The target is SsgA, a sporulation and cell division protein from Streptomycetaceae. Its binding site combines β-strands and their neighboring loops with a largely hydrophobic helix near the end of the chain.

Target sequence: MRALTEHLSLRLITGTRRVLDLSADCQYRPDDPYTVRMRFGHGDGGDEAEWVFSRELLLAGLAAPAGDGDVHVEPGDHAHTLITLAGPGGTAVLQVATGELARFLAATAELVPLGTEDTRIDWDACIAGLLSA

Starting design, a 94-residue minibinder: SLKFYKEDEEPSSVDAREVAKEARKLMKLLREIIEKYKEEPDSDLGIRARDYLEVASELNKEPKKYIKPYGASFLYELLKSMSKMILKAVKEHN

The predicted pose of the binder on its target:
């Protein structure tokens, strides 16, 4: 099954007015239908970081604050969405155009409609595997 | 700063606490079903409920052990699917 990959431009907002341009490659795979993977880089191909997001969390965050733990997604201004990532090194806030994120998520829903994700996974096989481990 | 996690802890919107919490919700449901249908322990429903309870119990007890090979998001959704599947099995049993 074909994976979706889209390039997004983002801004990293650090706590004291420092703003950096970043890029992310967003990947969605129908055989992993609940998650979106974002691979962040500096554009020079050096150190990259990958984060795994619930697709549902990203969708919820477009409309209202959503999430807890290490990831929070919420509307920023009317044109941007904020993704807050918390880790041992501190907190990062990423700003992305809501239209770009929404377009990517809409493309994932065309491939695997929301609420149909469970049809892509053989849950009985997964359960049997866990019982025999 | 974006390079928070490698190898042992995949950065994710779902963590071990959320997996364990969802496992406990499923365990509560399964125990109620096992008790309600205790006179039919060898039925498909009875066997399935006990198998699911074993899985949920392990995920509640040691979530990080299973997150490492399977991923937290996967386990979270597995637990939610198990809830749906067992409720469907109860409906079909009746």
């Amino acid at each position: 099954m074909r994976a979706l990959t889209e390039h997004l431009s983002l801004r990293l907002i650090t706590g004291t007015r420092r703003v950096l341009d970043l890029s992310a490659d967003c990947q969605y795979r129908p055989d992993d239908p609940y998650t979106v993977r974002m691979r962040f880089g500096h554009g020079d191909g050096g150190d990259e970081a990958e984060w795994v997001f619930s697709r549902e969390l990203l969708l919820a965050g477009l409309a209202a604050p959503a999430g807890d733990g290490d990831v929070h997604v919420e509307p920023g201004d009317h044109a941007h969405t904020l993704i807050t990532l918390a880790g041992p090194g501190g907190t990062a806030v990423l700003q992305v155009a809501t239209g770009e994120l929404a377009r990517f998520l809409a493309a994932t829903a065309e491939l695997v409609p929301l609420g149909t994700e469970d049809t892509r996974i053989d849950w009985d096989a997964c359960i049997a595997g866990l019982l025999s481990a | 700063s974006l390079k928070f996690y490698k190898e042992d802890e995949e950065p994710s919107s779902v963590d071990a606490r959320e997996v364990a919490k969802e496992a406990r919700k499923l365990m509560k449901l399964l125990r109620e079903i096992i008790e309600k249908y205790k006179e039919e322990p060898d039925s498909d429903l009875g066997i399935r409920a006990r198998d699911y309870l074993e899985v949920a119990s392990e995920l509640n007890k040691e979530p990080k052990k299973y997150i490492k090979p399977y991923g937290a998001s996967f386990l979270y959704e597995l637990l939610k699917s198990m809830s749906k599947m067992i409720l469907k099995a109860v409906k079909e049993h009746n």

Nothing here is measured in the laboratory: a model predicts every structure and every effect on binding. Each candidate is made from, and compared with, the working design, meaning the best one so far.

## Candidate 1: position 52

What happens on mutating tyrosine 52 to leucine, in the binder's second helix?

Prediction: Binding is expected to weaken. Both side chains rest against target Ile127, but the smaller leucine may cover it less well. Elsewhere, binder Glu10 loses contact with target Val52.

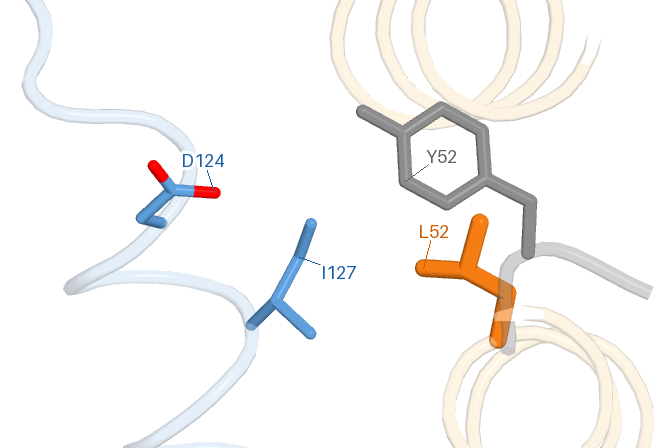
Tyrosine 52 to leucine near target Asp124 and Ile127, with the old side chain gray, the new one orange and target residues blue. Only one of the repeated predictions is pictured each time, with dashes for its possible hydrogen bonds; a bond that most other predictions lack is treated as absent in the text.

## Candidate 2: position 81

How does serine 81 to glutamine, in the fourth helix, fare?

Prediction: It is predicted to improve binding, and this becomes the working design. Serine both touches and hydrogen-bonds to target Trp123, whereas glutamine keeps only the packing. Its longer side chain may fit the broad indole ring well enough to outweigh the lost bond.

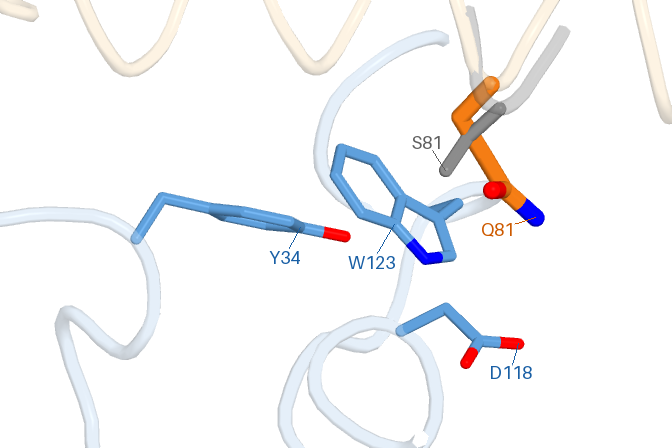
Serine 81 to glutamine, with target Tyr34, Asp118 and Trp123.

## Candidate 3: position 4

What follows from phenylalanine 4 to proline, in the binder's opening loop?

Prediction: The mutation is expected to hurt. Phenylalanine lies across target Gly87, Gly89 and Gly90, while proline meets target Ala49. Binder Ser13 also loses its backbone hydrogen bond to target Val52, suggesting that the disturbance spreads along the loop.

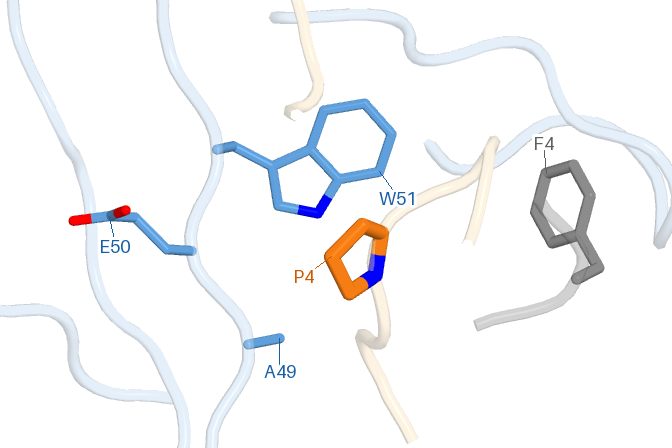
Phenylalanine 4 to proline near target Ala49, Glu50 and Trp51, with the old binder overlaid on the new pose.

## Candidate 4: positions 3, 5 and 77

What if two loop mutations, lysine 3 to arginine and tyrosine 5 to leucine, accompany glutamate 77 to tryptophan in the fourth helix?

Prediction: This is expected to be a far weaker binder, and it cannot be placed reliably on the target. In the working design, Lys3 forms a salt bridge with target Asp47, and Glu77 touches target Tyr34. Binder Tyr5 nestles among target Trp51, Ala86, Gly87 and Pro88, hydrogen-bonding to the target backbone at Leu85 and Gly87. Leucine's side chain cannot form hydrogen bonds, but no single mutation can be blamed.

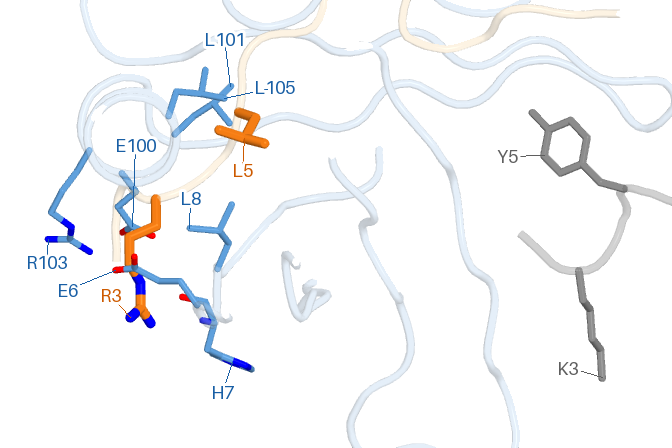
Tyrosine 5 to leucine and lysine 3 to arginine, overlaid on the earlier pose, with target residues including Glu6, His7, Leu8 and Glu100.

## Candidate 5: positions 3, 74 and 77

How do lysine 3 to isoleucine, phenylalanine 74 to tyrosine and glutamate 77 to aspartate act together?

Prediction: They are predicted to impair binding severely. With no trustworthy arrangement of the complex, only the old contacts offer clues. Isoleucine cannot keep the salt bridge to target Asp47, and aspartate shortens the reach toward target Tyr34. Tyrosine adds a hydroxyl to a fourth-helix ring that sits against target Ile121, Trp123 and Cys126.

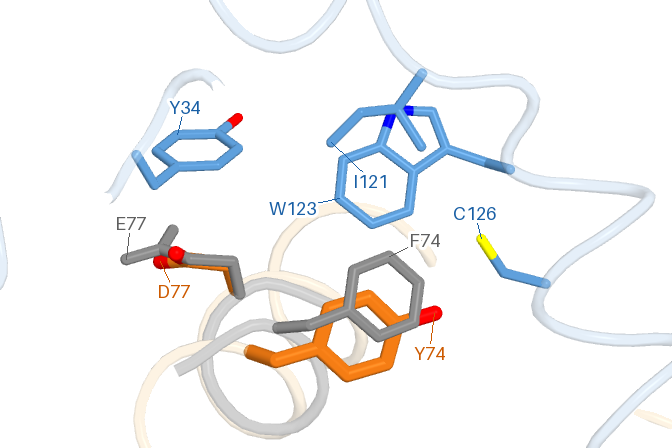
Phenylalanine 74 to tyrosine and glutamate 77 to aspartate, with target Tyr34, Ile121, Trp123 and Cys126.

## Candidate 6: positions 4, 18 and 73

What comes of combining phenylalanine 4 to proline, glutamate 18 to glutamine in the first helix, and serine 73 to valine in the fourth?

Prediction: The result is expected to be a much stronger binder, and all three mutations enter the working design. Glutamine replaces a like-charge approach to target Asp68 with a hydrogen bond. Valine settles against target Tyr34 and Ser54, whereas serine only grazes target Thr35 and Val52. Either could contribute, though neither is tested alone here. Proline gives up the target's glycines, finds no lasting partner and is unfavorable by itself in candidate 3, so it may be a passenger.

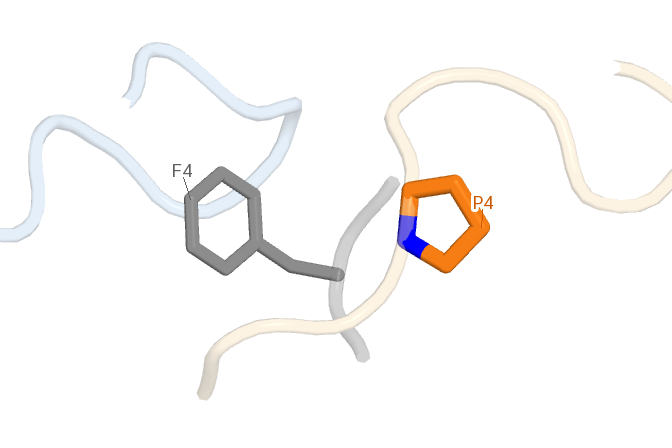
Phenylalanine 4 to proline, with the old binder overlaid on the new pose and no target residue near enough to draw.

## Candidate 7: position 81

What does glutamine 81 to asparagine do?

Prediction: The candidate is inferior by the score. Asparagine still touches target Trp123 and adds a hydrogen bond to target Tyr34, but the binder shifts. As with serine, a hydrogen bond seems not to make up for a shorter side chain.

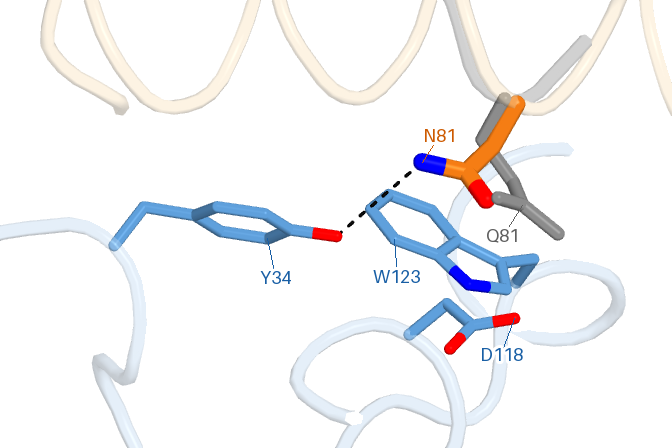
Glutamine 81 to asparagine, with target Tyr34, Asp118 and Trp123.

## Candidate 8: positions 12, 77 and 81

What about serine 12 to tryptophan in the opening loop, with glutamate 77 to isoleucine and glutamine 81 to tyrosine?

Prediction: Binding is predicted to weaken sharply, and the binder's placement becomes uncertain. Beforehand, Ser12 brushes target Trp51, Val52, Asp70 and Val71, while Glu77 and Gln81 meet target Tyr34 and Trp123, respectively. Two new aromatic rings might crowd the interface, but the effects cannot be separated.

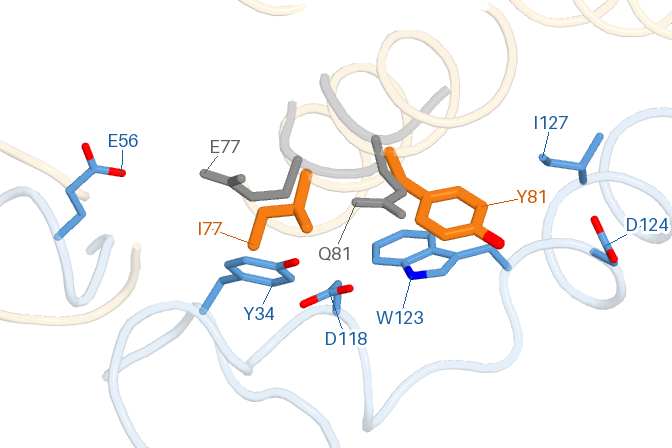
Glutamine 81 to tyrosine and glutamate 77 to isoleucine, overlaid on the earlier pose, with target residues including Tyr34, Glu56 and Trp123.

## Candidate 9: position 78

How does the design respond to leucine 78 to proline, within the fourth helix?

Prediction: This is expected to hurt badly. Contact with target Trp123 survives, but the binder moves, and its Leu2, Val73 and Phe74 lose target Phe40, Tyr34 and Ile121, respectively. Proline lacks the backbone hydrogen-bond donor that a helix relies on, so it probably distorts this one.

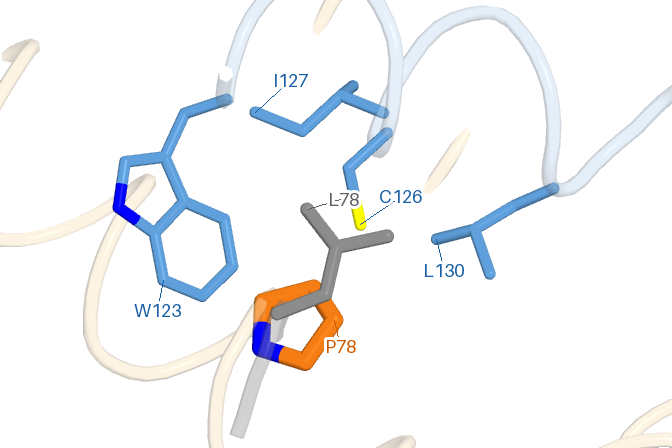
Leucine 78 to proline, with target Trp123, Cys126, Ile127 and Leu130.

## Candidate 10: position 74

What is the effect of phenylalanine 74 to tyrosine alone?

Prediction: It is predicted to impair binding greatly. Phenylalanine fits against target Ile121, Trp123 and Cys126, whereas tyrosine only skims Ile121 in a shifted complex. This nonpolar patch apparently has no room or partner for a hydroxyl, which may also partly explain candidate 5.

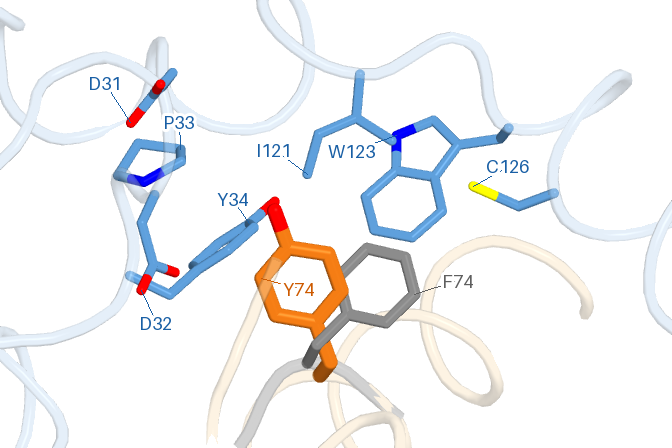
Phenylalanine 74 to tyrosine, with target residues including Tyr34, Ile121, Trp123 and Cys126.

## Candidate 11: position 48

Where does arginine 48 to histidine, in the second helix, leave the design?

Prediction: A weaker binder is expected. Arginine lightly touches target Asp124; histidine makes no consistent contact, and the binder repositions. A long, positive side chain plausibly suits that acidic neighbor better.

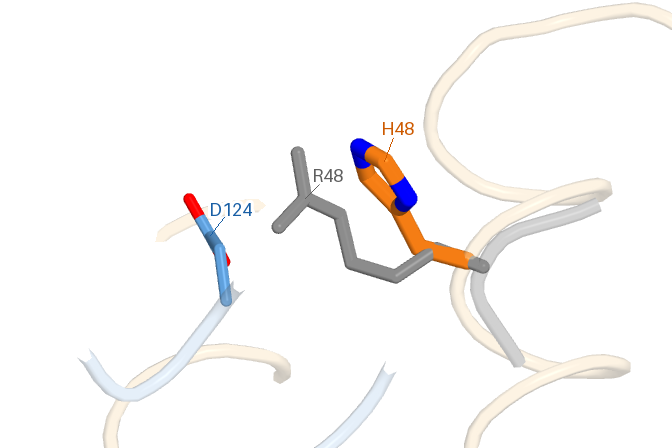
Arginine 48 to histidine, with target Asp124.

## Candidate 12: positions 10, 54 and 70

What results from glutamate 10 to methionine in the opening loop, glutamate 54 to leucine in the second helix and tyrosine 70 to isoleucine in the third?

Prediction: Binding is predicted to stay about the same, so the working design stands. Methionine gives up a salt bridge to target Arg37 and contact with target Val52, but removes a negative charge near target Glu50. Leucine maintains contact with target Leu131, while isoleucine loosens the contact with target Leu130. Gains and losses may cancel.

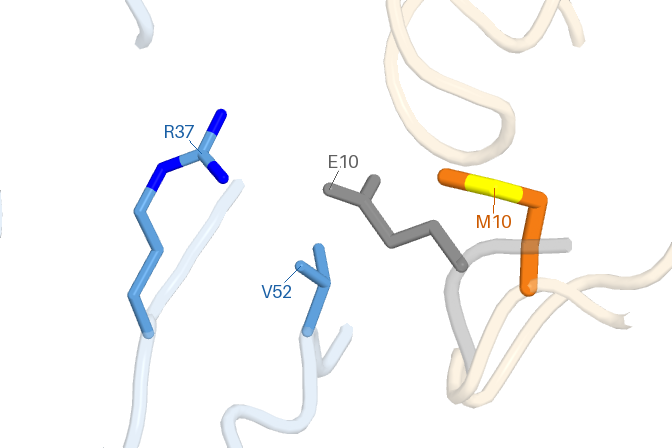
Glutamate 10 to methionine, with target Arg37 and Val52.

## Candidate 13: position 52

How does tyrosine 52 to leucine fare in the present working design?

Prediction: It is far inferior by the score. Either residue touches target Ile127, which binder Met85 now also reaches, but binder Phe74 loses target Cys126. Tyrosine may help seat the surrounding helices, although the contacts do not fully explain so large a drop.

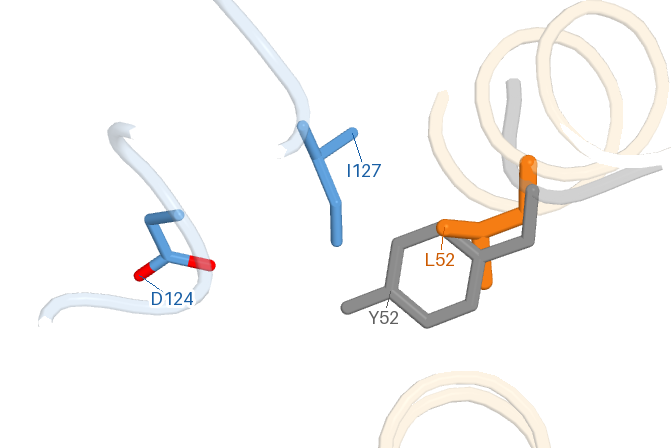
Tyrosine 52 to leucine, with target Asp124 and Ile127.

## Candidate 14: position 12

What does serine 12 to asparagine bring?

Prediction: The mutation is predicted to weaken binding. Asparagine trades serine's several glancing contacts for firmer packing against target Val52. These contacts offer no clear reason for the loss.

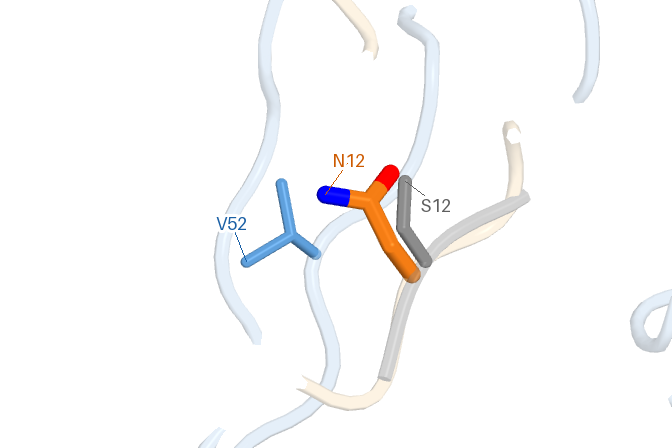
Serine 12 to asparagine, with target Val52.

## Candidate 15: position 81

What happens with glutamine 81 to lysine?

Prediction: Little change in binding is expected, and glutamine stays. Lysine preserves the packing against target Trp123 and adds a salt bridge to target Asp118. Exposed salt bridges often yield little because water competes for both charges, which may apply here.

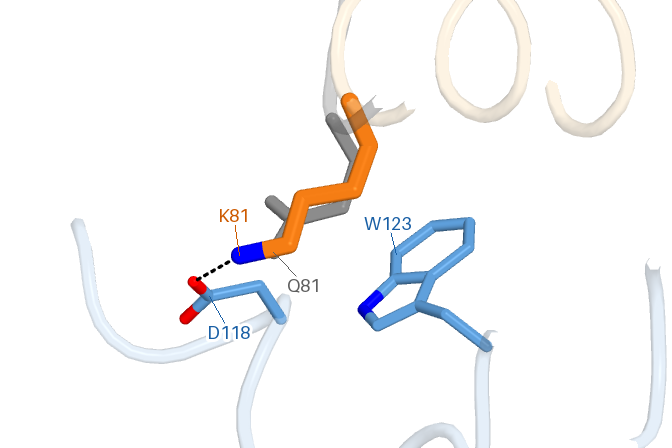
Glutamine 81 to lysine, with target Asp118 and Trp123.

## Candidate 16: positions 2, 10 and 73

How do leucine 2 to phenylalanine, glutamate 10 to tyrosine and valine 73 to serine fare together?

Prediction: They are expected to hurt considerably. At the start of the binder's loop, leucine touches target Phe40 and makes a backbone hydrogen bond to target Trp51; phenylalanine meets target Leu12 instead. Tyrosine forfeits the salt bridge to target Arg37 and just brushes target Glu50. Serine exchanges target Tyr34 and Ser54 for faint contact with target Thr35. Any of these losses could matter.

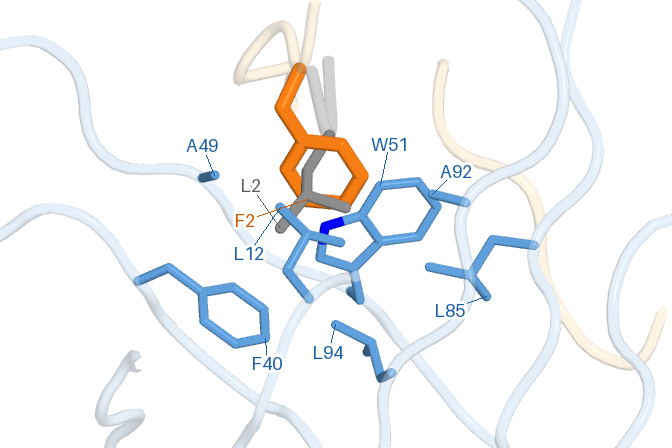
Leucine 2 to phenylalanine, with target residues including Leu12, Phe40 and Trp51.

## Candidate 17: position 15

What does aspartate 15 to threonine do, in the loop before the first helix?

Prediction: It is predicted to strengthen binding and is kept. Aspartate has no stable partner, whereas threonine rests against target Gly69. Because target Asp68 and Asp70 flank that glycine, shedding a negative charge may also help.

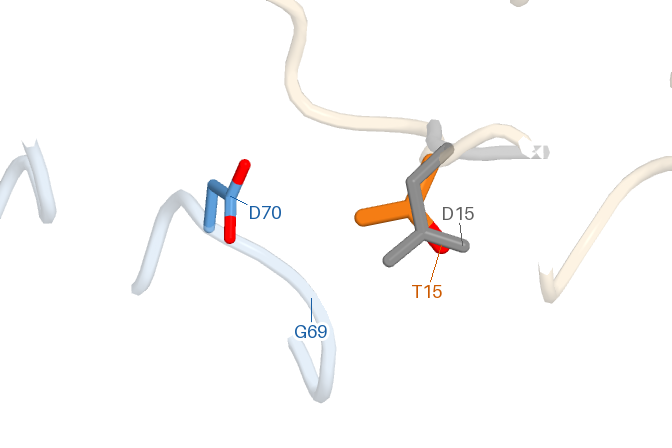
Aspartate 15 to threonine, with target Gly69 and Asp70.

## What the predictions favor

Candidate 17 is the best overall and is expected to be a far stronger binder than the start. It carries phenylalanine 4 to proline, aspartate 15 to threonine, glutamate 18 to glutamine, serine 73 to valine and serine 81 to glutamine.

Final sequence: SLKPYKEDEEPSSVTARQVAKEARKLMKLLREIIEKYKEEPDSDLGIRARDYLEVASELNKEPKKYIKPYGAVFLYELLKQMSKMILKAVKEHN

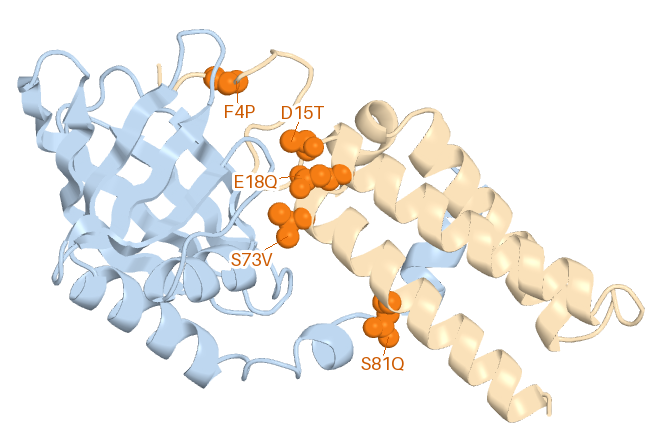
The final complex, with the target pale blue, the binder pale orange and side chains that differ from the start as orange spheres.

Along the target helix bearing Trp123, Ile127, Leu130 and Leu131, the predictions favor broad hydrophobic coverage. On the binder, that means phenylalanine at 74, tyrosine at 52, a helix-compatible leucine at 78 and a long, flexible glutamine or lysine at 81. Binder Arg48 borders this patch, forming a salt bridge with target Asp124 in the final model.

At the target's strands, the favored binder pairs the backbone of its Pro11 and Ser13 with target Val52, anchors its loop through Leu2 and Tyr5, and keeps a small serine at 12. Neutral polar residues at binder positions 15 and 18 appear to suit the target's acidic loop, and valine at 73 appears to suit target Tyr34, though the evidence for 18 and 73 comes only from combined mutations.

The predictions argue against proline at 78, a ring hydroxyl at 74, and shorter side chains at 48, 52 or 81. They also caution that an extra hydrogen bond or salt bridge does not by itself make a better design.